# Reading a nanobody interface, edit by edit

The starting design is a nanobody that sits against several strands and neighbouring loops of a bacterial phosphoribosylaminoimidazole carboxylase. All structures and binding effects described here are computed estimates that only experiments could confirm.

Target sequence: MSEPGNLFTDLPTSLPEELVDVLAETESIRIERIVSTGQSSPADFWYDQDEHEFVVVLKGEAKLLFDDCEKPIHMKPGDFVNIQAHRKHRVESTSPNEPTVWLAVFYRDS

Starting nanobody: QVQLQESGGGLVQPGGSLRLSCAASGSTLSNATTGWYRQVPGKERELVATITSGRPKGFADSARGRFTISRGNAKNTVYLQMNNLKPEDTAVYYCWSWDYSWGPEYTWGQGTQVTVSS

Folding the sequences together gives this model.
Amino acid sequence: MSEPGNLFTDLPTSLPEELVDVLAETESIRIERIVSTGQSSPADFWYDQDEHEFVVVLKGEAKLLFDDCEKPIHMKPGDFVNIQAHRKHRVESTSPNEPTVWLAVFYRDS
Amino acid sequence: QVQLQESGGGLVQPGGSLRLSCAASGSTLSNATTGWYRQVPGKERELVATITSGRPKGFADSARGRFTISRGNAKNTVYLQMNNLKPEDTAVYYCWSWDYSWGPEYTWGQGTQVTVSS
């Protein structure tokens, strides 16, 4: 039996970039913990992945901007989005006052 | 202790191609997130591309469609394939990477120069 994990343990207080931990991976699914400590996407940098991404904020907060939307989405703990493959998005901001913890599930059509 | 070494830079004419390599020693990049930054002296560095677990994550608009990022089969090298190079791509290219098992700070390479000039 596997021991239970906890996504809020060992959270760093300050990082130069997002911390990404791969929690599980198969050929069709990858599950990541992502920790932001106030980072945002650099100007003109966009995520554009050939995987779908279900992502939820578990702690902290963030603003997520899609290339096809004029306004960012404000994400608080419990908020999630399911991002279709190749839908360009970026992180406008994350909380400067506490770590923002995301759980992301990347998946592909079979 | 993990170390990163860039290679593959050089002088190339506009429209040409280069393939940069980021080789890890001391560990593999199997679960790491790896990225490429570039820096023109006197300017802020620009994030060019990122990859996690062999899957590309994102690109700068200036690189989209021209650059691809991949990981070698041995999972210890990440590549940046740069096609249709332009003078504005001239910069020092740095790879960076981190993984939770390496400790709390990311690892950088020393950089490789790319110069696009006729």
């Amino acid at each position: 039996m596997s021991e239970p994990g906890n996504l809020f343990t060992d959270l760093p207080t300050s990082l130069p970039e997002e911390l990404v931990d791969v929690l599980a991976e198969t050929e069709s699914i990858r599950i990541e913990r992502i920790v932001s400590t106030g980072q945002s996407s650099p100007a003109d940098f966009w995520y554009d992945q050939d995987e779908h991404e279900f992502v939820v904020v578990l702690k902290g907060e963030a603003k997520l901007l899609f290339d096809d939307c004029e306004k960012p989405i404000h994400m608080k703990p419990g908020d999630f989005v399911n991002i279709q493959a190749h839908r360009k998005h970026r992180v406008e901001s994350t909380s400067p006052n506490e770590p923002t913890v995301w759980l992301a599930v990347f998946y592909r059509d079979s | 202790q993990v170390q990163l070494q860039e290679s593959g830079g050089g002088l190339v004419q506009p429209g040409g191609s280069l393939r940069l390599s980021c080789a890890a020693s001391g560990s593999t990049l199997s679960n790491a997130t790896t990225g490429w930054y570039r820096q023109v002296p006197g300017k802020e560095r620009e994030l060019v591309a990122t990859i996690t677990s062999g899957r590309p994550k994102g690109f700068a608009d200036s690189a989209r469609g021209r650059f691809t990022i991949s990981r070698g089969n041995a999972k210890n090298t990440v590549y940046l394939q740069m096609n249709n190079l332009k003078p504005e791509d001239t910069a020092v290219y740095y790879c960076w990477s981190w993984d939770y098992s390496w400790g709390p700070e990311y690892t950088w390479g020393q950089g490789t120069q790319v110069t696009v000039s006729s």

Residues are numbered sequentially along each chain, not by an antibody scheme.

The binder's CDR2 runs alongside the target, with binder K57, F59 and framework D61 making backbone-to-backbone hydrogen bonds to target D48, W46 and D44, respectively. Binder R55 and K57 form salt bridges with target E51 and E32. In CDR3, binder W96, W98 and Y106 gather around target E17, while framework L47 rests on target P42 and F45.

Each variant is made from, and compared with, the best design so far.

## 1. R55Y

Does R55Y, in CDR2, leave binding intact?

Result: Yes, and predicted binding improves greatly. The arginine pairs with target E51 but also lies near the positive target residues R30 and R108. Tyrosine stays against R30 and hydrogen-bonds to target E25, so the gain plausibly combines less repulsion with a new polar contact. Elsewhere, binder T33 now meets target E17, and binder Y100 meets target L19. R55Y is carried forward.

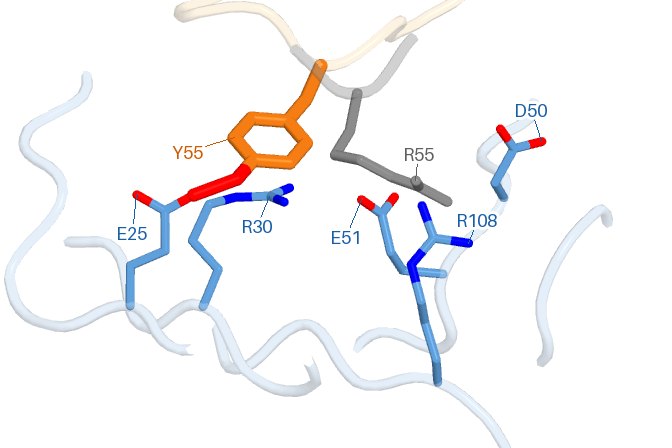
R55Y near target E25, R30, E51 and R108, with the old side chain gray, the new one orange and target residues blue. Here and below, any dashes link polar atoms that lie close in one sampled model; only those that persist from model to model count as bonds in the text.

## 2. K57R+G58N

Is the variant K57R+G58N, with both edits in CDR2, expected to bind less well than the best design so far?

Result: Yes, much weaker binding is expected. Binder K57 has a salt bridge to target E32 and a backbone bond to target D48, while binder G58 grazes target F45 through D48. The variant cannot be placed reliably. Arginine keeps the charge, so added bulk at either position may be responsible. Neither edit is kept.

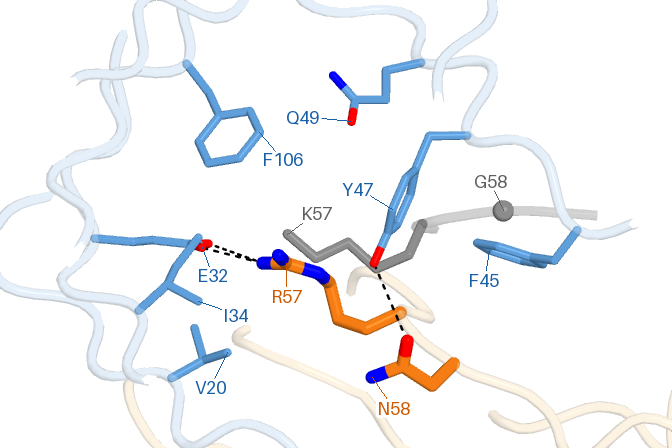
K57R+G58N with target E32, F45, Y47, Q49 and F106.

## 3. G58L

What do you predict G58L does to target engagement?

Result: Much weaker engagement is predicted. Glycine lies lightly against target F45, W46, Y47 and D48, between two binder residues that bond to the target's backbone. With leucine, no dependable binding arrangement emerges, perhaps because the chains run too close to admit a side chain. Glycine stays.

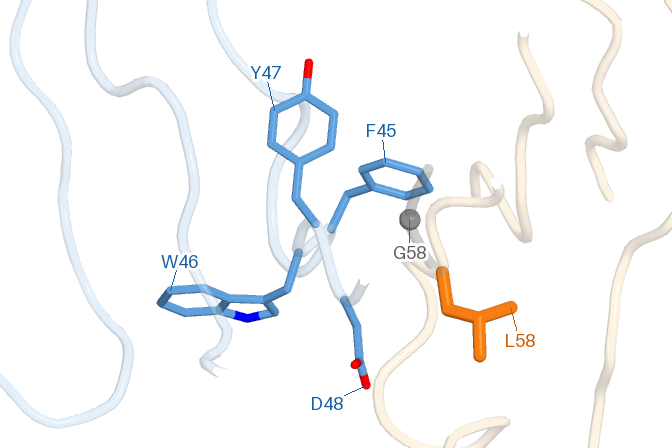
G58L laid onto the earlier design's pose, beside target F45, W46, Y47 and D48.

## 4. G58V

Does G58V leave binding intact?

Result: No, it severely impairs predicted binding. Glycine's glancing contact with target F45 through D48 again gives way to an uncertain placement. Valine is smaller than leucine, but it branches right beside the backbone, where it could crowd the target or restrict the binder's conformation. The edit is dropped.

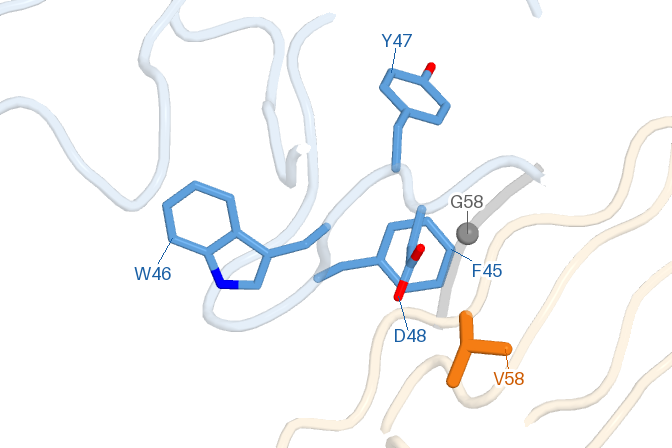
G58V superimposed on the earlier design's pose, with target F45 through D48.

## 5. S53I

Is S53I, in CDR2, expected to weaken binding?

Result: No, comparable binding is expected. Serine has no consistent partner on the target, whereas isoleucine reaches target V20. The two nonpolar side chains suit each other, yet an extra contact need not bring a net benefit. The design keeps serine.

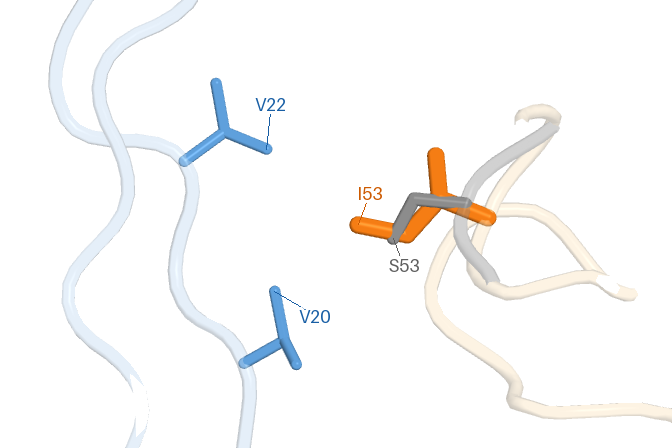
S53I beside target V20 and V22.

## 6. G58R+F59T

What consequence would G58R+F59T have for target engagement?

Result: Engagement is predicted to fall sharply. Before the edits, binder G58 skims the target and binder F59 bonds to the backbone of target W46; afterwards, the complex is too uncertain to read. The earlier glycine replacements suggest that G58R could suffice, but this variant cannot separate it from the loss of the ring. Both edits are discarded.

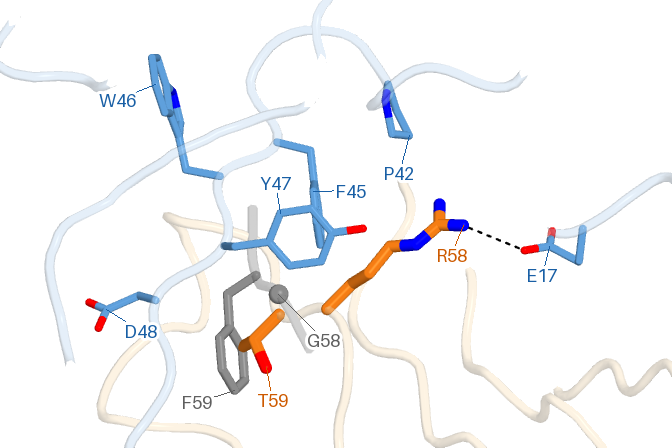
G58R+F59T with target P42, F45, W46, Y47 and D48.

## 7. K57Y

Does binding remain intact with K57Y?

Result: No, modelled binding suffers badly. Lysine pairs with target E32, despite the like charge of target R30 nearby, and its backbone bonds to target D48. The tyrosine variant finds no convincing position. A broad, neutral ring may be a poor substitute here for a slender, flexible chain ending in an amine. Lysine stays.

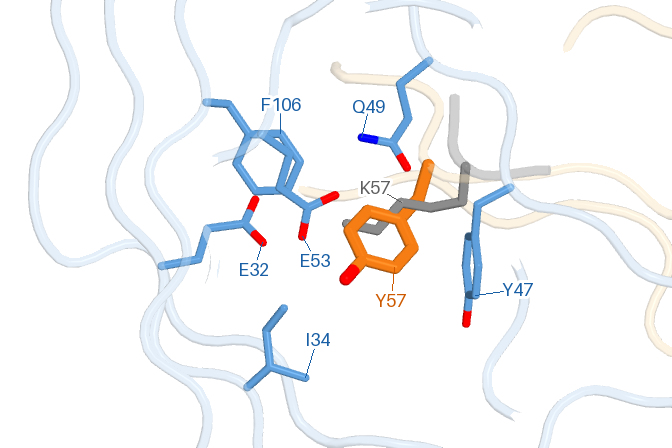
K57Y among target E32, Y47, Q49 and F106.

## 8. F59V+Y100L

Would weaker binding be predicted for F59V+Y100L, which alters CDR2 and CDR3?

Result: Yes, weaker binding is predicted. Binder V59 keeps the backbone bond to target W46, and binder L100 touches target L15 and L19 as the tyrosine does. Binder R64 also gains contact with target D48. These contacts do not explain the decline, and either lost ring could matter. The pair is set aside.

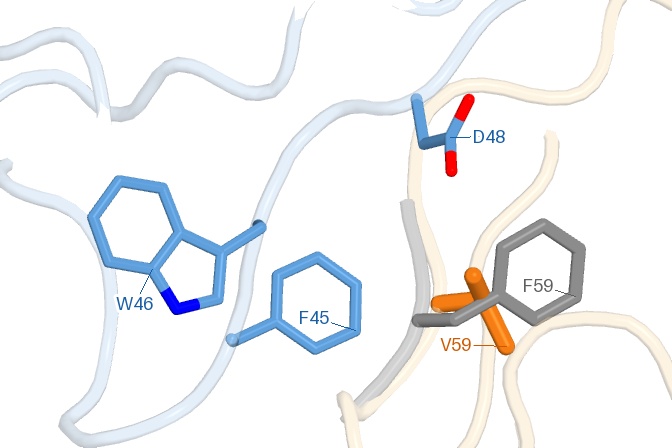
The F59V edit beside target F45, W46 and D48.

## 9. F59Y

How do you predict F59Y affects target engagement?

Result: Essentially no change is predicted. Both residues make the backbone bond to target W46, and binder D61 picks up contact with target D44. Tyrosine preserves the aromatic ring, and its hydroxyl seems to add little. Phenylalanine remains.

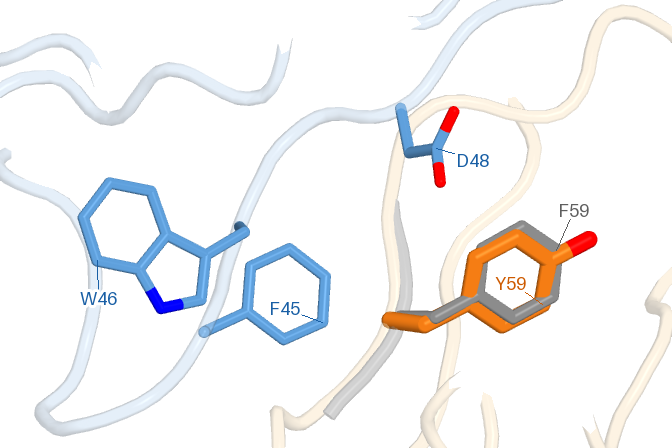
F59Y next to target F45, W46 and D48.

## 10. F59L

Does F59L leave binding intact?

Result: No, predicted binding is far weaker. The backbone bond to target W46 survives, so that contact cannot account for the loss. Since tyrosine is tolerated and the valine-containing variant also declines, a flat ring may matter here, possibly by supporting the local shape of the binder. F59L is not kept.

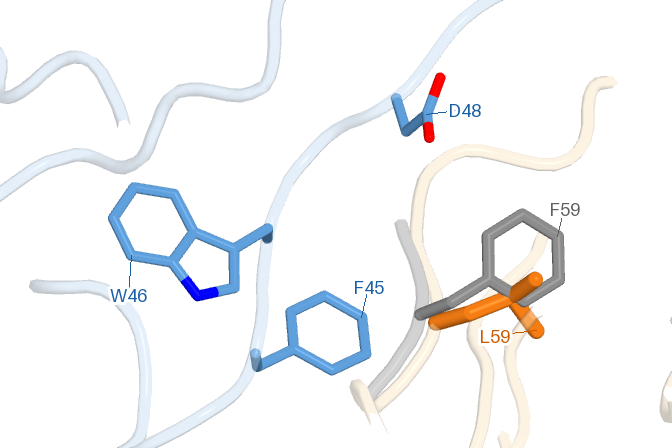
F59L alongside target F45, W46 and D48.

## 11. Y55F

Would the Y55F variant be expected to bind less well than the best design so far?

Result: Yes, weaker binding is expected. Phenylalanine still leans on target R30 but cannot hydrogen-bond to target E25. A new contact between binder D61 and target D44 does not compensate. Because only the hydroxyl is removed, this comparison suggests that its bond contributes. Tyrosine stays.

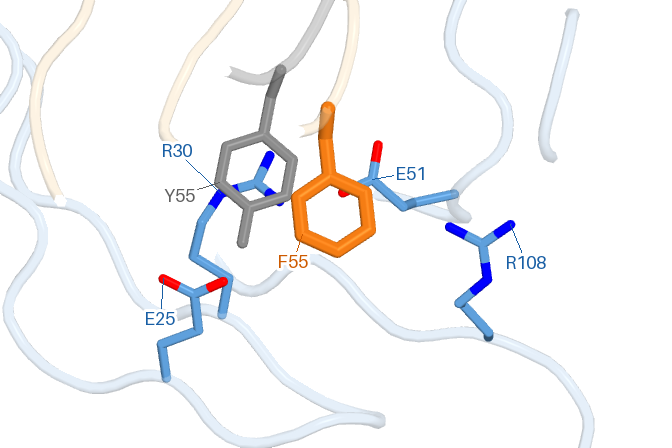
Y55F with target E25, R30, E51 and R108.

## 12. Y55M

What would Y55M do to target engagement?

Result: Far weaker engagement is predicted. Methionine touches target R30 and E51, but the bond to target E25 is gone. The drop exceeds that of phenylalanine, suggesting that the ring also counts, since an aromatic face can interact favorably with arginine's charged group. The edit is dropped.

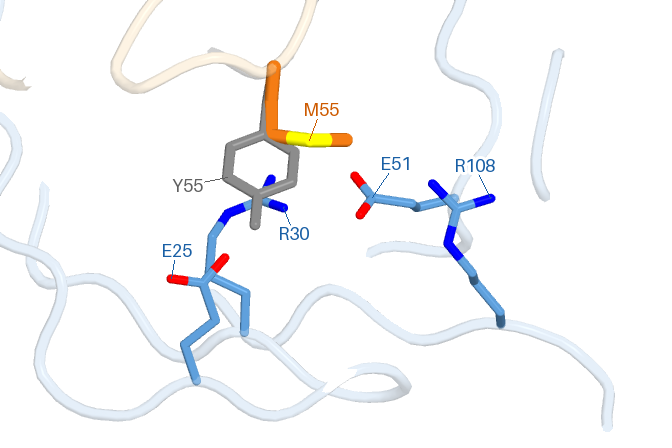
Y55M near target E25, R30, E51 and R108.

## 13. T52V

Does T52V, in CDR2, leave binding intact?

Result: Yes, and it improves predicted binding. Threonine and valine have similar shapes, and both rest against target V20. Replacing the hydroxyl with a methyl group probably makes a better match for that nonpolar neighbour. T52V joins R55Y in the best design so far.

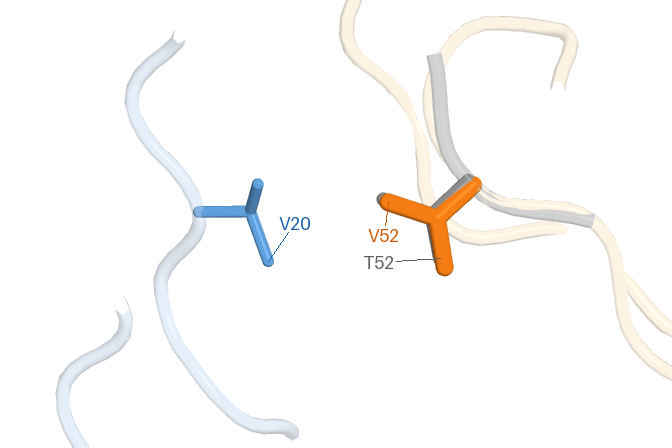
T52V beside target V20.

## 14. Y55V

Would a loss of binding be expected with Y55V?

Result: Yes, a large loss is expected. Valine maintains contact with target R30 but gives up the hydrogen bond to target E25. Like methionine, it offers neither ring nor hydroxyl, which fits the idea that both features help. Tyrosine is retained.

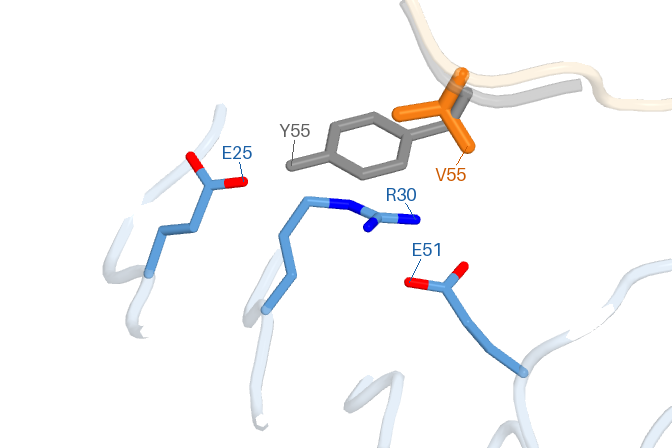
Y55V with target E25, R30 and E51.

## 15. G58L with V52 present

What do you predict for G58L now that the binder carries V52?

Result: Much weaker engagement is again predicted. Where glycine brushes target F45 through D48, leucine leaves the binder without a trustworthy placement. The edit at binder position 52 apparently does not ease this restriction, and glycine stays.

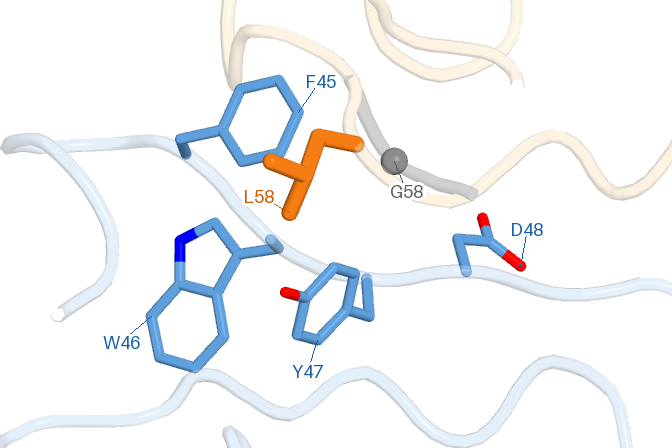
G58L overlaid on the earlier design's pose, near target F45 through D48.

## 16. G58R

Does G58R on its own leave binding intact?

Result: No, computed binding is heavily impaired. Glycine's light contact with target F45 through D48 is replaced by an unresolved interface. Arginine therefore needs no help from F59T to cause a large predicted loss. Although target D48 offers an opposite charge nearby, space seems to matter more. The edit is discarded.

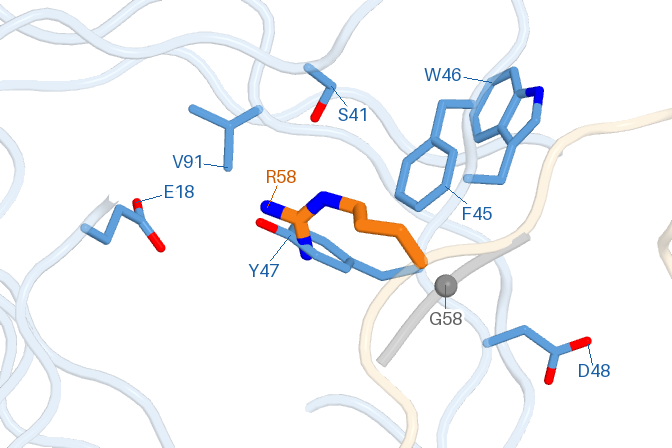
G58R laid onto the earlier design's pose, among target E18, S41, F45 through D48, and V91.

## 17. K57V

Is the K57V variant predicted to bind less well than the best design so far?

Result: Yes, much weaker binding is predicted. Valine keeps the contact with target Y47 and the backbone bond to target D48, and it even removes a positive charge near target R30. The contacts thus leave the loss unexplained. Lysine's reach and charge may matter, although its earlier salt bridge to target E32 is not seen in the best design so far. Lysine stays.

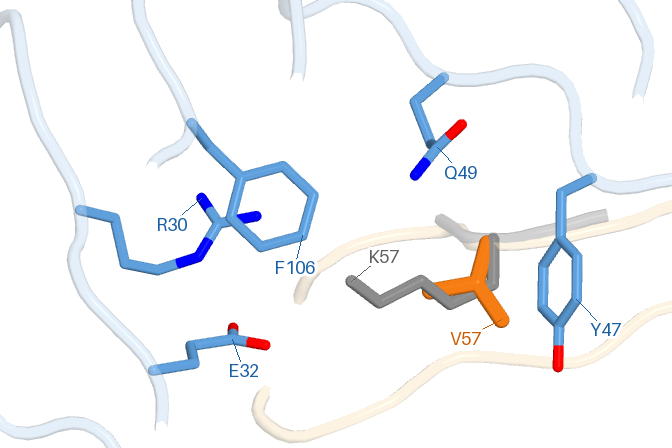
K57V with target R30, E32, Y47, Q49 and F106.

## 18. V52F+W98F

How would V52F+W98F, spanning CDR2 and CDR3, change target engagement?

Result: Stronger engagement is predicted. Binder F52 keeps valine's contact with target V20 and extends to target V22 and E32. Binder F98 covers target L15, P16 and E17, as tryptophan does.

Elsewhere, binder Y55 meets target E51 and binder K57 hydrogen-bonds to target Q49, while binder D61 comes near the like charge of target D44. Broader packing at position 52 is a plausible source of the gain, but neither edit is tested alone. Both are carried forward.

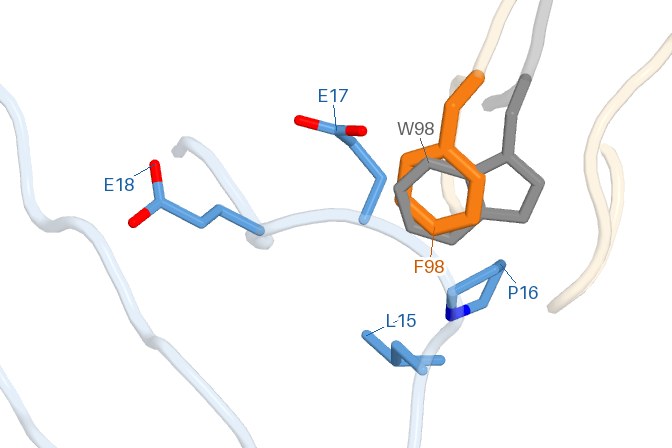
The W98F edit beside target L15, P16, E17 and E18.

## 19. G58H

Does G58H leave binding intact?

Result: No, predicted binding drops steeply. Glycine only just meets target F45 through D48, and with histidine the binder cannot be positioned with confidence. An imidazole ring fares like the aliphatic and charged replacements, pointing to a limit on space or backbone shape. Glycine is kept.

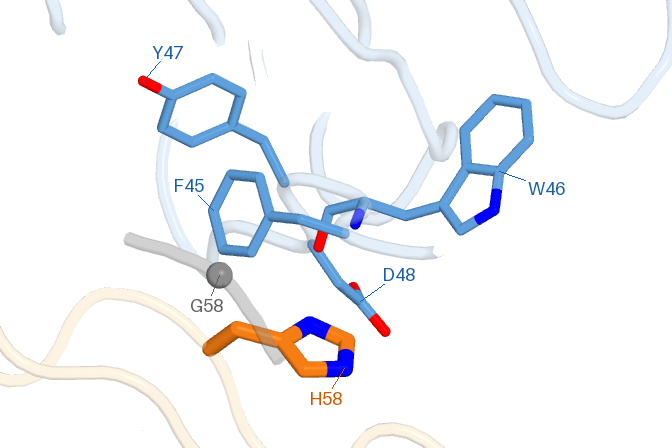
G58H near target F45, W46, Y47 and D48.

## The resulting design

The best design overall carries T52F (by way of valine), R55Y and W98F. Its predicted binding is far better than that of the starting design, and its interface is modelled with confidence.

Final nanobody: QVQLQESGGGLVQPGGSLRLSCAASGSTLSNATTGWYRQVPGKERELVATIFSGYPKGFADSARGRFTISRGNAKNTVYLQMNNLKPEDTAVYYCWSFDYSWGPEYTWGQGTQVTVSS

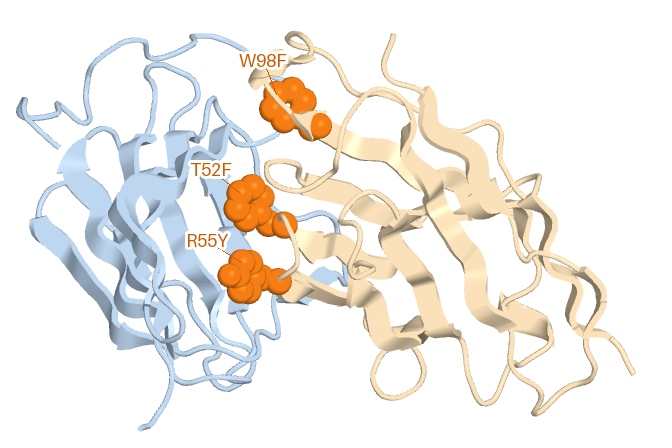
The whole final complex, with the target pale blue, the binder pale orange and the side chains that differ from the start as orange spheres.

## What this target wants from a binder

The predictions favor a binder whose residues 57, 59 and 61 pair backbone to backbone with target D48, W46 and D44. Along that stretch they prefer lysine at 57, glycine at 58, and phenylalanine or tyrosine at 59. Keeping the backbone bonds is not enough, as K57V and F59L show.

At binder position 55, they favor tyrosine, with its ring against target R30 and its hydroxyl bonded to target E25. At binder position 52, they favor a nonpolar side chain facing target V20: valine improves on threonine, and phenylalanine does better still when accompanied by W98F. In CDR3, the aromatic residues W96, F98, Y100 and Y106 cover target L15, P16, E17 and L19, though their individual contributions remain untested.

The predictions argue against replacing binder G58, putting tyrosine or valine at 57, or trading the rings at 55 and 59 for nonaromatic side chains. They also disfavor arginine at 55, where it faces the positive charges of target R30 and R108.